Target, a molecular chaperone from Chitinophagaceae (possibly a single domain of it): MKYYLCTLSALLLVSLSVSAQKVGIQPSILEFHVVPGVTESQVIRISNMSEAKVSFQAYLADWLRDSTGAHHYYKPDTLSRSCASWVAIDKNFIEVEPGKTEELVVRLQAPLDTKLFKQMKWAMLFLQSAEEQDSADRKNKQFNTKIKELLRVGVHIYQTPPAVTQMSAKAVTLKPVDGEKNAYDLYMVNTGETMLQCKAHLEVTNVATGAAFKLDKIEFPVFPDGKRTVRLVIPDTVPKGKYSALAILDIGEDASLEAIERTIEVK

Starting nanobody binder, numbered sequentially like the target: QVQLVESGGGLVQSGDSLRLSCTASGRLSRFRRVGWYRQAPGKRRELVADILGESPPYYADSVKGRFTISRDNTKDTVYLQMNSLKPEDTAVYYCNAGDSGGGEDYWGKGTQVTVSS

Here is the predicted structure of the unmutated complex.
């Protein structure tokens, strides 16, 4: 059955939103811990749950997150933290028949130079579909309203040498957001050697009454040497007044919490 | 454009050795990845061995210990020394060169290797 004919199955069961799940790519992260001269392999599974054959081009890129968390991509082997030049894939064009799964083997082939194993390195493996636009459009004239879908999925490649283990961060500033009430930007820096899965939240205590509120956490990743600003919002459920606000940055179980305090006005 | 031309294939007996050569029409040293693939009748093309940058050569499990890949950038040539050949090694062998990680790829037309029992 064609790609759009999956909607006929939705008529039988309540309109499930299945269109976003027509291609599955797993895993989305490959974690490697290679040492000099060692090759490790991992497998990406690409599942086609649609009615039409899909095709992907596989290619490497370098990348960084900026201070807002946005991704920026570069040609492979551009950045000093790149391991893209260590990656080999067995095929760069992958076709997956309807209802089938294909495997893509990804090898990280480490060089012998031990100096290249003092820092974490990373890369991005893109799987970019170009729908068979010419063929499909000609074959599906009755579906002239077919949505053109160009899917690009990134699989993260992380190389953390076994000896690279230090976790460290600093909470640098907590500032009000211009033009927004009850919002504060926490600026932090990853001063450690590994990627951090950070959690940040506010704890506020009313200076007049002593009433205390522990607010919801935000979770975000930060690369080594990375900088990040995250927005902490005080919900309307917190009564108006003057508060002592403590921004807490948690970088993991075995690391000290970082904190920064300021007096705020909840308006 | 770079052209890759394979040579050295042929018909041999089980247990024999062959050496495949692949000569590039341009500077082989510009490619971080060079390698050999093979395709038997009715099967998918599979990696046999490759050289990626400064890393040790990689070998498929089926050929480890029997095959040796090398490159000579002064002759713009990559070699595959195939020892202790088995009938299962019968295939068309293709030379490949390109970027690491699946960018631009150049392929030779292939050379037939046939190993009789």

All structures and binding outcomes described here were computed, and none was measured.

## Candidate 1

E54N+D105L ranked better than the starting design and became the running best. In CDR3, binder D105 had only grazed target loop residue N92, whereas leucine packed against it. Position 54 in CDR2 stayed at the fringe of target P111 and L112. Binder R33 gained a salt bridge to target D90 and a hydrogen bond to the I89 backbone, though it also approached the like-charged R107. Binder R32 lost its hydrogen bond to the target S85 backbone. The added packing and polar contacts may have helped, but neither mutation was tested alone.

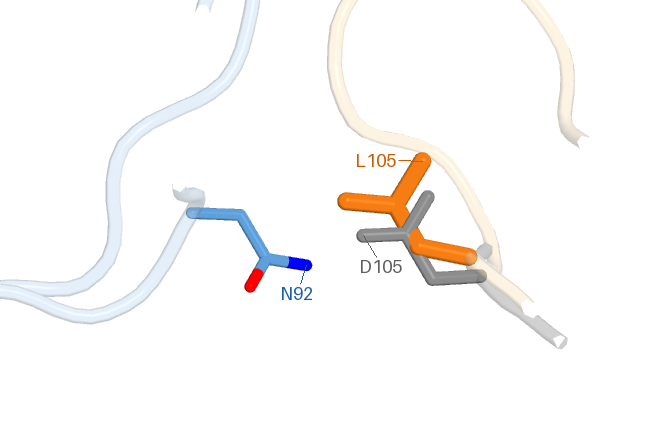
D105L beside target N92, with the old side chain in gray, the new one in orange and target residues in blue. Throughout, dashed lines are the polar contacts of just the one model drawn; the text goes by what most predictions agree on, which may be fewer bonds.

## Candidate 2

S55T lowered predicted affinity sharply. In CDR2, binder S55 had packed against target Q109 and hydrogen-bonded to the backbone of Q109 and A110. Threonine keeps the hydroxyl, yet no reliable binding pose emerged. Its branch at the β-carbon may have been awkward so near the target backbone.

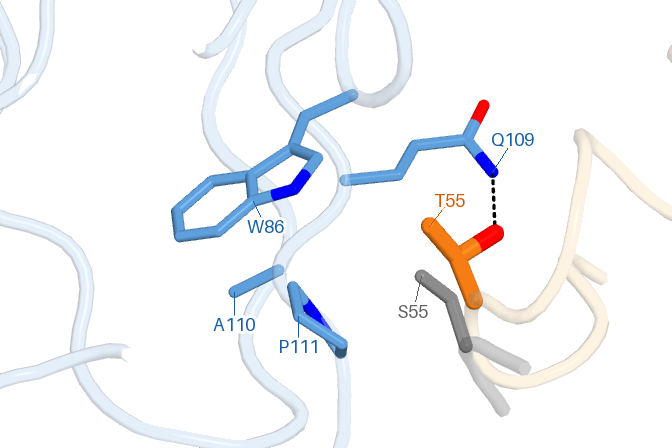
S55T with target W86, Q109, A110 and P111.

## Candidate 3

S55D ranked far worse than the running best, and the complex could not be modelled with confidence. Aspartate cannot donate a hydrogen bond as serine does, and its negative charge may have been unwelcome near the backbone carbonyls of target Q109 and A110.

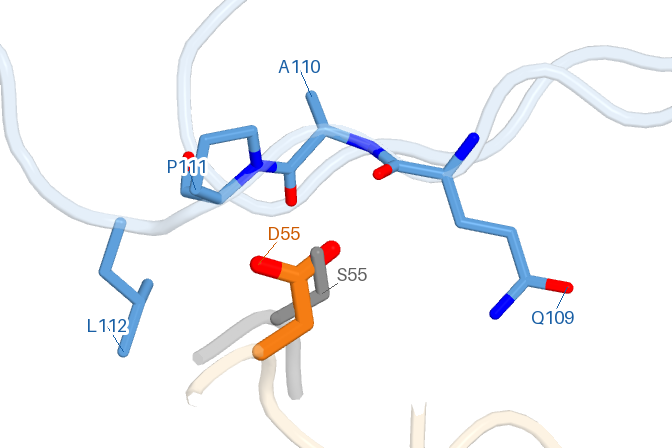
S55D laid onto the earlier design's pose, with target Q109, A110, P111 and L112.

## Candidate 4

With L52D+Y58W+S100V, predicted affinity was much lower. Binder L52 had rested on target W86 and Q109, binder Y58 on target T39, R107 and Q109, and binder S100 on target S85. The variant had no dependable pose. Placing a charge against tryptophan was a plausible cost, although the two enlarged side chains could also have interfered.

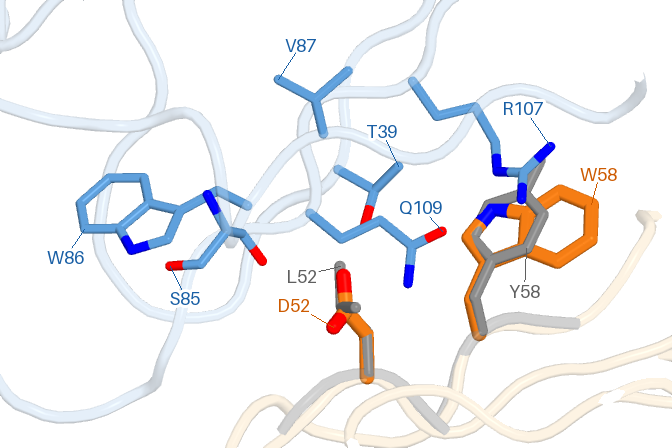
L52D and Y58W superposed on the earlier design's pose, near target T39, W86, R107 and Q109.

## Candidate 5

R32S+D50Q+N54W ranked far below the running best, with its placement on the target uncertain. Binder R32 and N54 had made only glancing contacts, but binder D50 had formed a salt bridge with target R107 and a hydrogen bond with Q109. Neutral glutamine cannot preserve that charge pair, which offered one possible explanation.

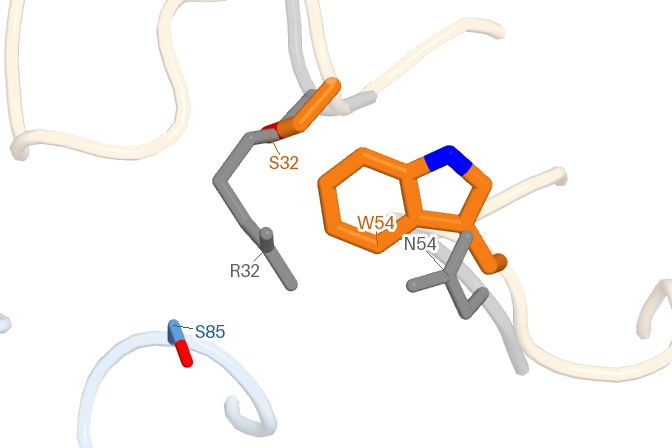
N54W and R32S placed on the earlier design's pose, with target S85.

## Candidate 6

Predicted affinity decreased steeply with S55I+S100E+G102N, and no convincing pose was found. Isoleucine, β-branched like threonine, removed the binder hydroxyl next to target Q109 and A110. In CDR3, glutamate brought a charge to the contact with target S85, and asparagine replaced a glycine that had skimmed target A58, Y59 and N92. Their effects could not be separated.

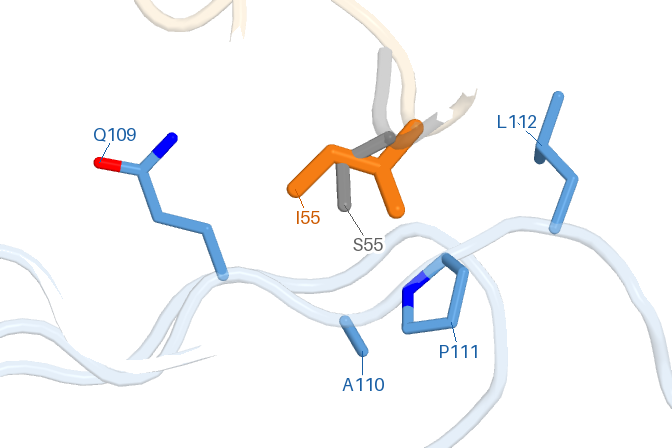
S55I overlaid on the earlier design's pose, with target Q109, A110, P111 and L112.

## Candidate 7

P56H alone ranked far worse and left the binding mode unresolved. Binder P56 had packed against target G37 and L112. Proline offers a compact nonpolar surface and restrains the backbone, so histidine may have disturbed both the fit and the shape of CDR2.

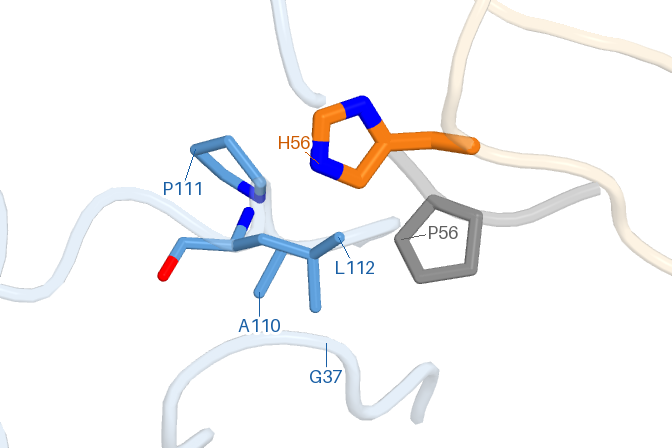
P56H laid onto the earlier design's pose, with target G37, A110, P111 and L112.

## Candidate 8

S55D+S100P+G102Y gave a much lower predicted affinity, again without a trustworthy pose. S55D had already been enough to cause such a loss. Little could therefore be learned about the proline facing target S85, or the tyrosine replacing the glycine near target A58, Y59 and N92.

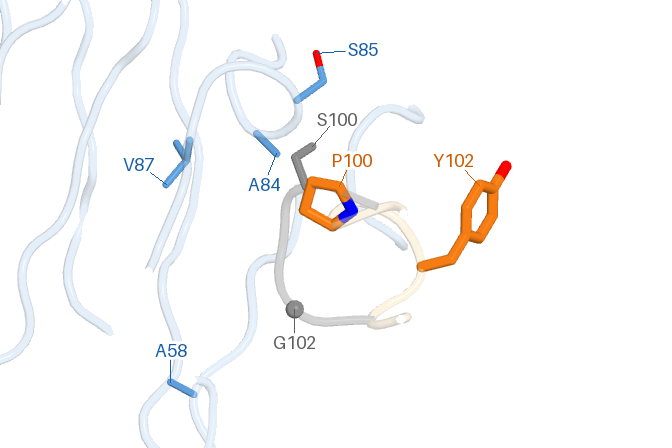
S100P and G102Y superposed on the earlier design's pose, with target A58, A84, S85 and V87.

## Candidate 9

R33I+S55T ranked far worse, and the binder could not be placed reliably. In CDR1, isoleucine removed the arginine that had engaged target D90 and the I89 backbone, along with its possible repulsion from target R107. Because S55T was harmful by itself, the value of R33 remained unclear.

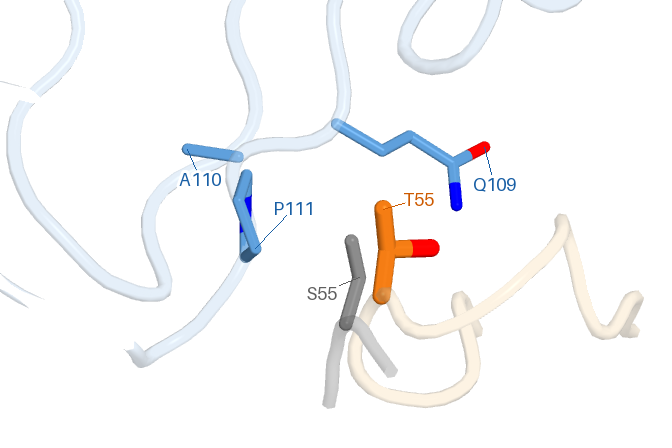
S55T with target Q109, A110 and P111.

## Candidate 10

For R32Y+D50H+P56D, predicted affinity dropped substantially and the pose was uncertain. Binder R32 had only brushed target S85. The other two mutations removed the acidic partner of target R107 and the proline lying on target G37 and L112, making them the likelier causes.

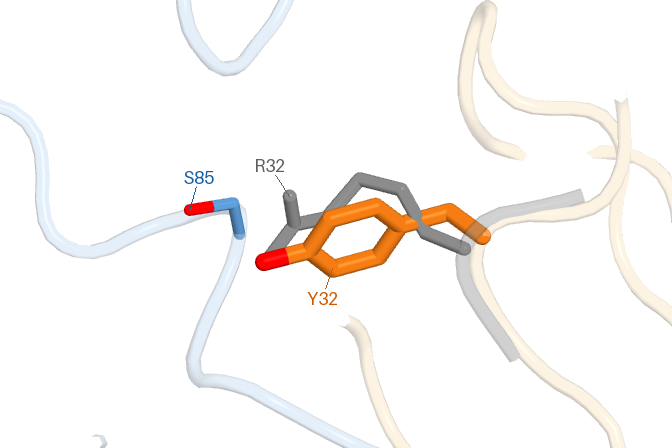
R32Y placed on the earlier design's pose, beside target S85.

## Candidate 11

S100A increased predicted affinity and replaced candidate 1 as the running best. Binder position 100 packed against the target's helical S85 both before and after, so the contacts did not explain the gain. The serine hydroxyl was apparently dispensable, and a methyl group may have been easier to bury.

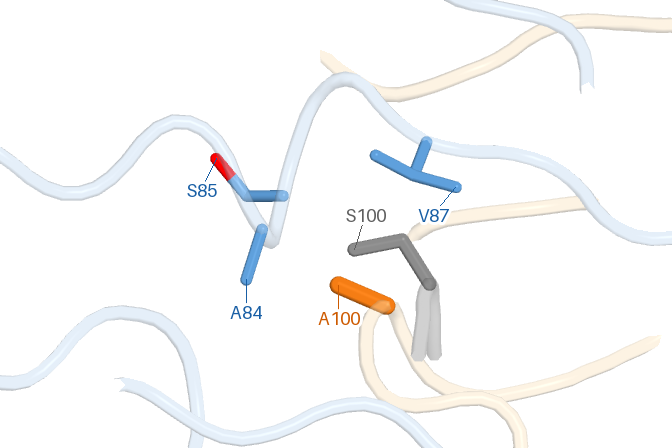
S100A with target A84, S85 and V87.

## Candidate 12

G98Q+G103I+L105S ranked better and was carried forward. Binder G103 had lightly touched target Q57, Y59 and N92, whereas isoleucine packed against Y59, a strand residue whose aromatic ring suits a nonpolar partner. Binder Q98 just reached target I89, while S105 gave up leucine's packing on target K91 and N92.

Elsewhere, binder L52 gained contact with target V87. Binder L47 and A100 stopped packing on target R107 and S85, respectively, and binder R33 lost its bond to the target I89 backbone. The new hydrophobic contacts may have outweighed these losses.

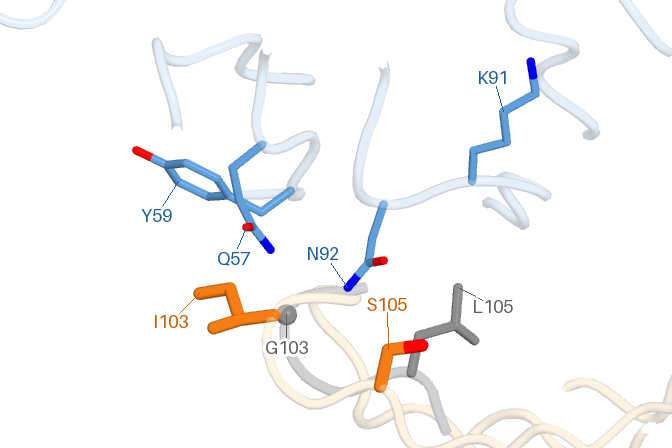
G103I and L105S with target Q57, Y59, K91 and N92.

## Candidate 13

With I103P, predicted affinity was lower than that of the running best. Proline packed on target Q57 instead of Y59 and made a backbone hydrogen bond to N92. Meanwhile, binder G102 lost its own backbone bond to N92, and binder Y37 lost its hydrogen bond and packing with target D90. This suggested that isoleucine was useful both for covering Y59 and for preserving neighboring contacts.

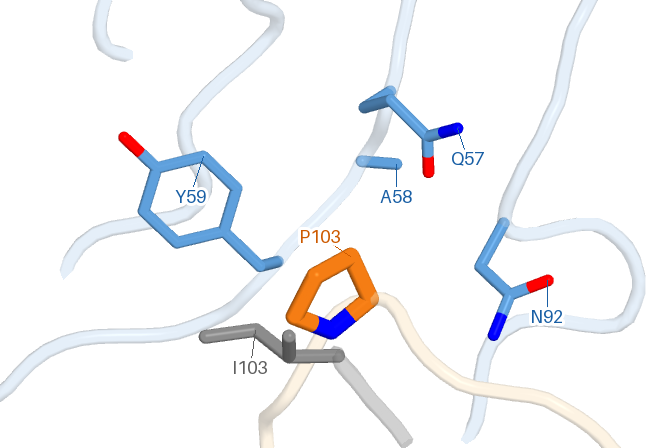
I103P with target Q57, A58, Y59 and N92.

## Candidate 14

S55L+D99T raised predicted affinity, making this the running best. Leucine gave up serine's hydrogen bond to the target Q109 backbone but packed on both Q109 and P111, while the backbone of binder P56 now bonded to Q109. Binder position 99 had no steady target contact either way. Binder R33 regained its bond to the target I89 backbone, binder Q98 bonded to target N92, and binder R32 lost its hydrogen bonds and packing with target S85.

Position 55 could thus accept a larger side chain. Leucine branches farther from the backbone than threonine or isoleucine, which may have let it fit, although D99T and the mutations adopted since those tests could have contributed.

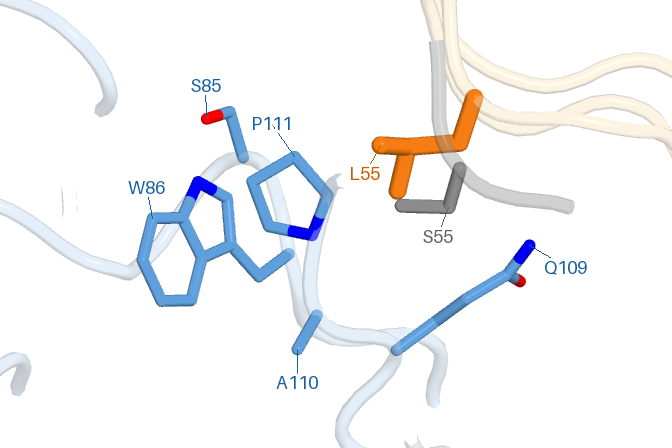
S55L with target S85, W86, Q109, A110 and P111.

## Candidate 15

L52F+Y58I+G101L ranked far worse, yielding no credible pose. Binder L52 had packed on target W86 and V87, and binder Y58 on target T39 and R107. Binder G101 had formed a backbone-to-backbone hydrogen bond with target L60. Reshaping either CDR2 contact, or adding bulk where the two backbones met, could have been responsible.

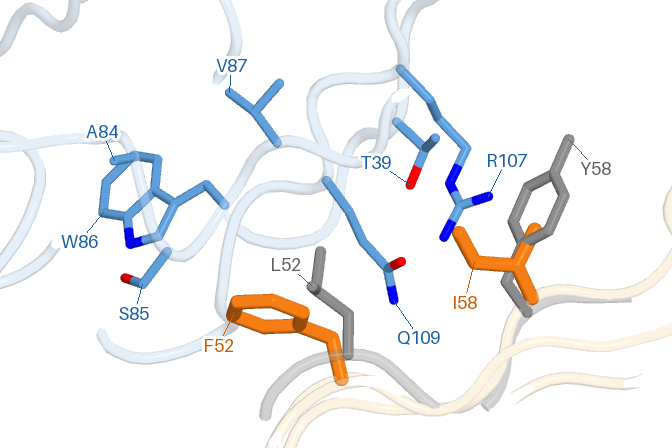
L52F and Y58I overlaid on the earlier design's pose, near target T39, W86, V87 and R107.

## Candidate 16

L55E+G102A caused a large decrease in predicted affinity. Glutamate still touched target P111 but no longer packed on Q109, and alanine kept the backbone bond to target N92 while adding contact with I89. Hydrogen bonds from binder R33, P56 and Q98 to target I89, Q109 and N92, respectively, disappeared. Binder R32 re-engaged target S85 and binder L52 reached target Q109, evidently without compensating. A penalty for charge at position 55 would agree with S55D, but G102A could not be excluded.

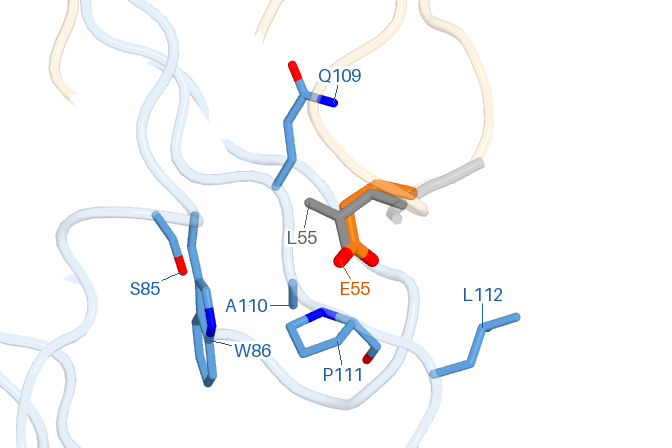
L55E with target W86, Q109, A110, P111 and L112.

## Candidate 17

D50Y+L55R+G102Y ranked well below the running best, by a wide margin, and produced no reliable complex. It removed the salt bridge to target R107, put a charge where leucine had covered target Q109 and P111, and added a bulky ring to the glycine bonded to target N92. Any of these might have disrupted the interface.

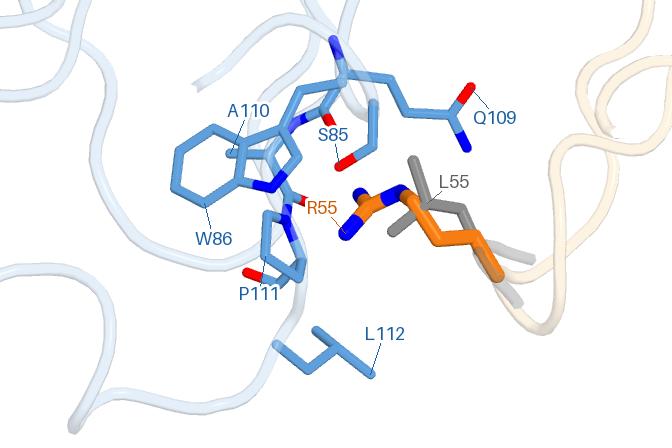
L55R laid onto the earlier design's pose, with target W86, Q109, A110, P111 and L112.

## Final design and target preferences

Candidate 14 was the best overall. It carried E54N+S55L+G98Q+D99T+S100A+G103I+D105S, ranked far better than the start and had a confidently predicted interface.

Final sequence: QVQLVESGGGLVQSGDSLRLSCTASGRLSRFRRVGWYRQAPGKRRELVADILGNLPPYYADSVKGRFTISRDNTKDTVYLQMNSLKPEDTAVYYCNAQTAGGIESYWGKGTQVTVSS

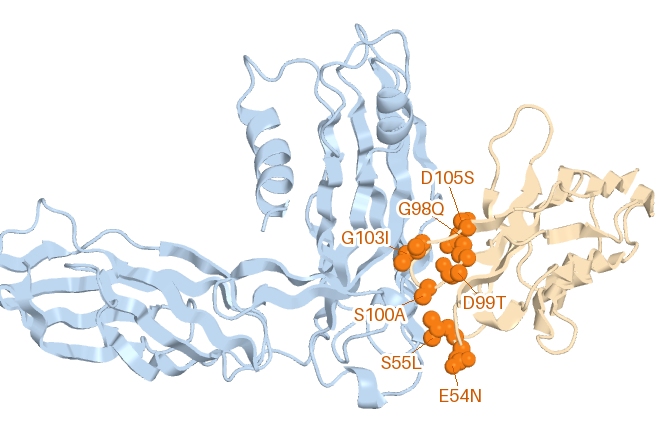
The final complex, with the target in pale blue, the binder in pale orange and side chains that differ from the start as orange spheres.

In CDR2, the predictions favored an acid at position 50 opposite target R107, leucine at 52 on target W86 and V87, leucine at 55 on target Q109 and P111, proline at 56, and tyrosine at 58 on target T39 and R107. Positions 50, 52 and 58 were changed only in combinations, so their individual importance remained an inference.

In CDR3, they favored alanine at 100 and isoleucine at 103, which packed on target Y59 and P76. Glycines 101 and 102 supplied backbone hydrogen bonds to target L60 and N92, and polar Q98 and S105 also bonded to N92. Elsewhere in the final model, binder R32 and R44 paired with target D77 and E102, and binder R33 contacted target A88 and the I89 backbone. R33 and R44 still lay near the like-charged target R107 and K91, respectively.

The predictions argued against charged or β-branched residues at binder position 55, histidine at 56 and proline at 103. With less certainty, they also disfavored losing the acid at 50 or replacing either glycine at 101 and 102.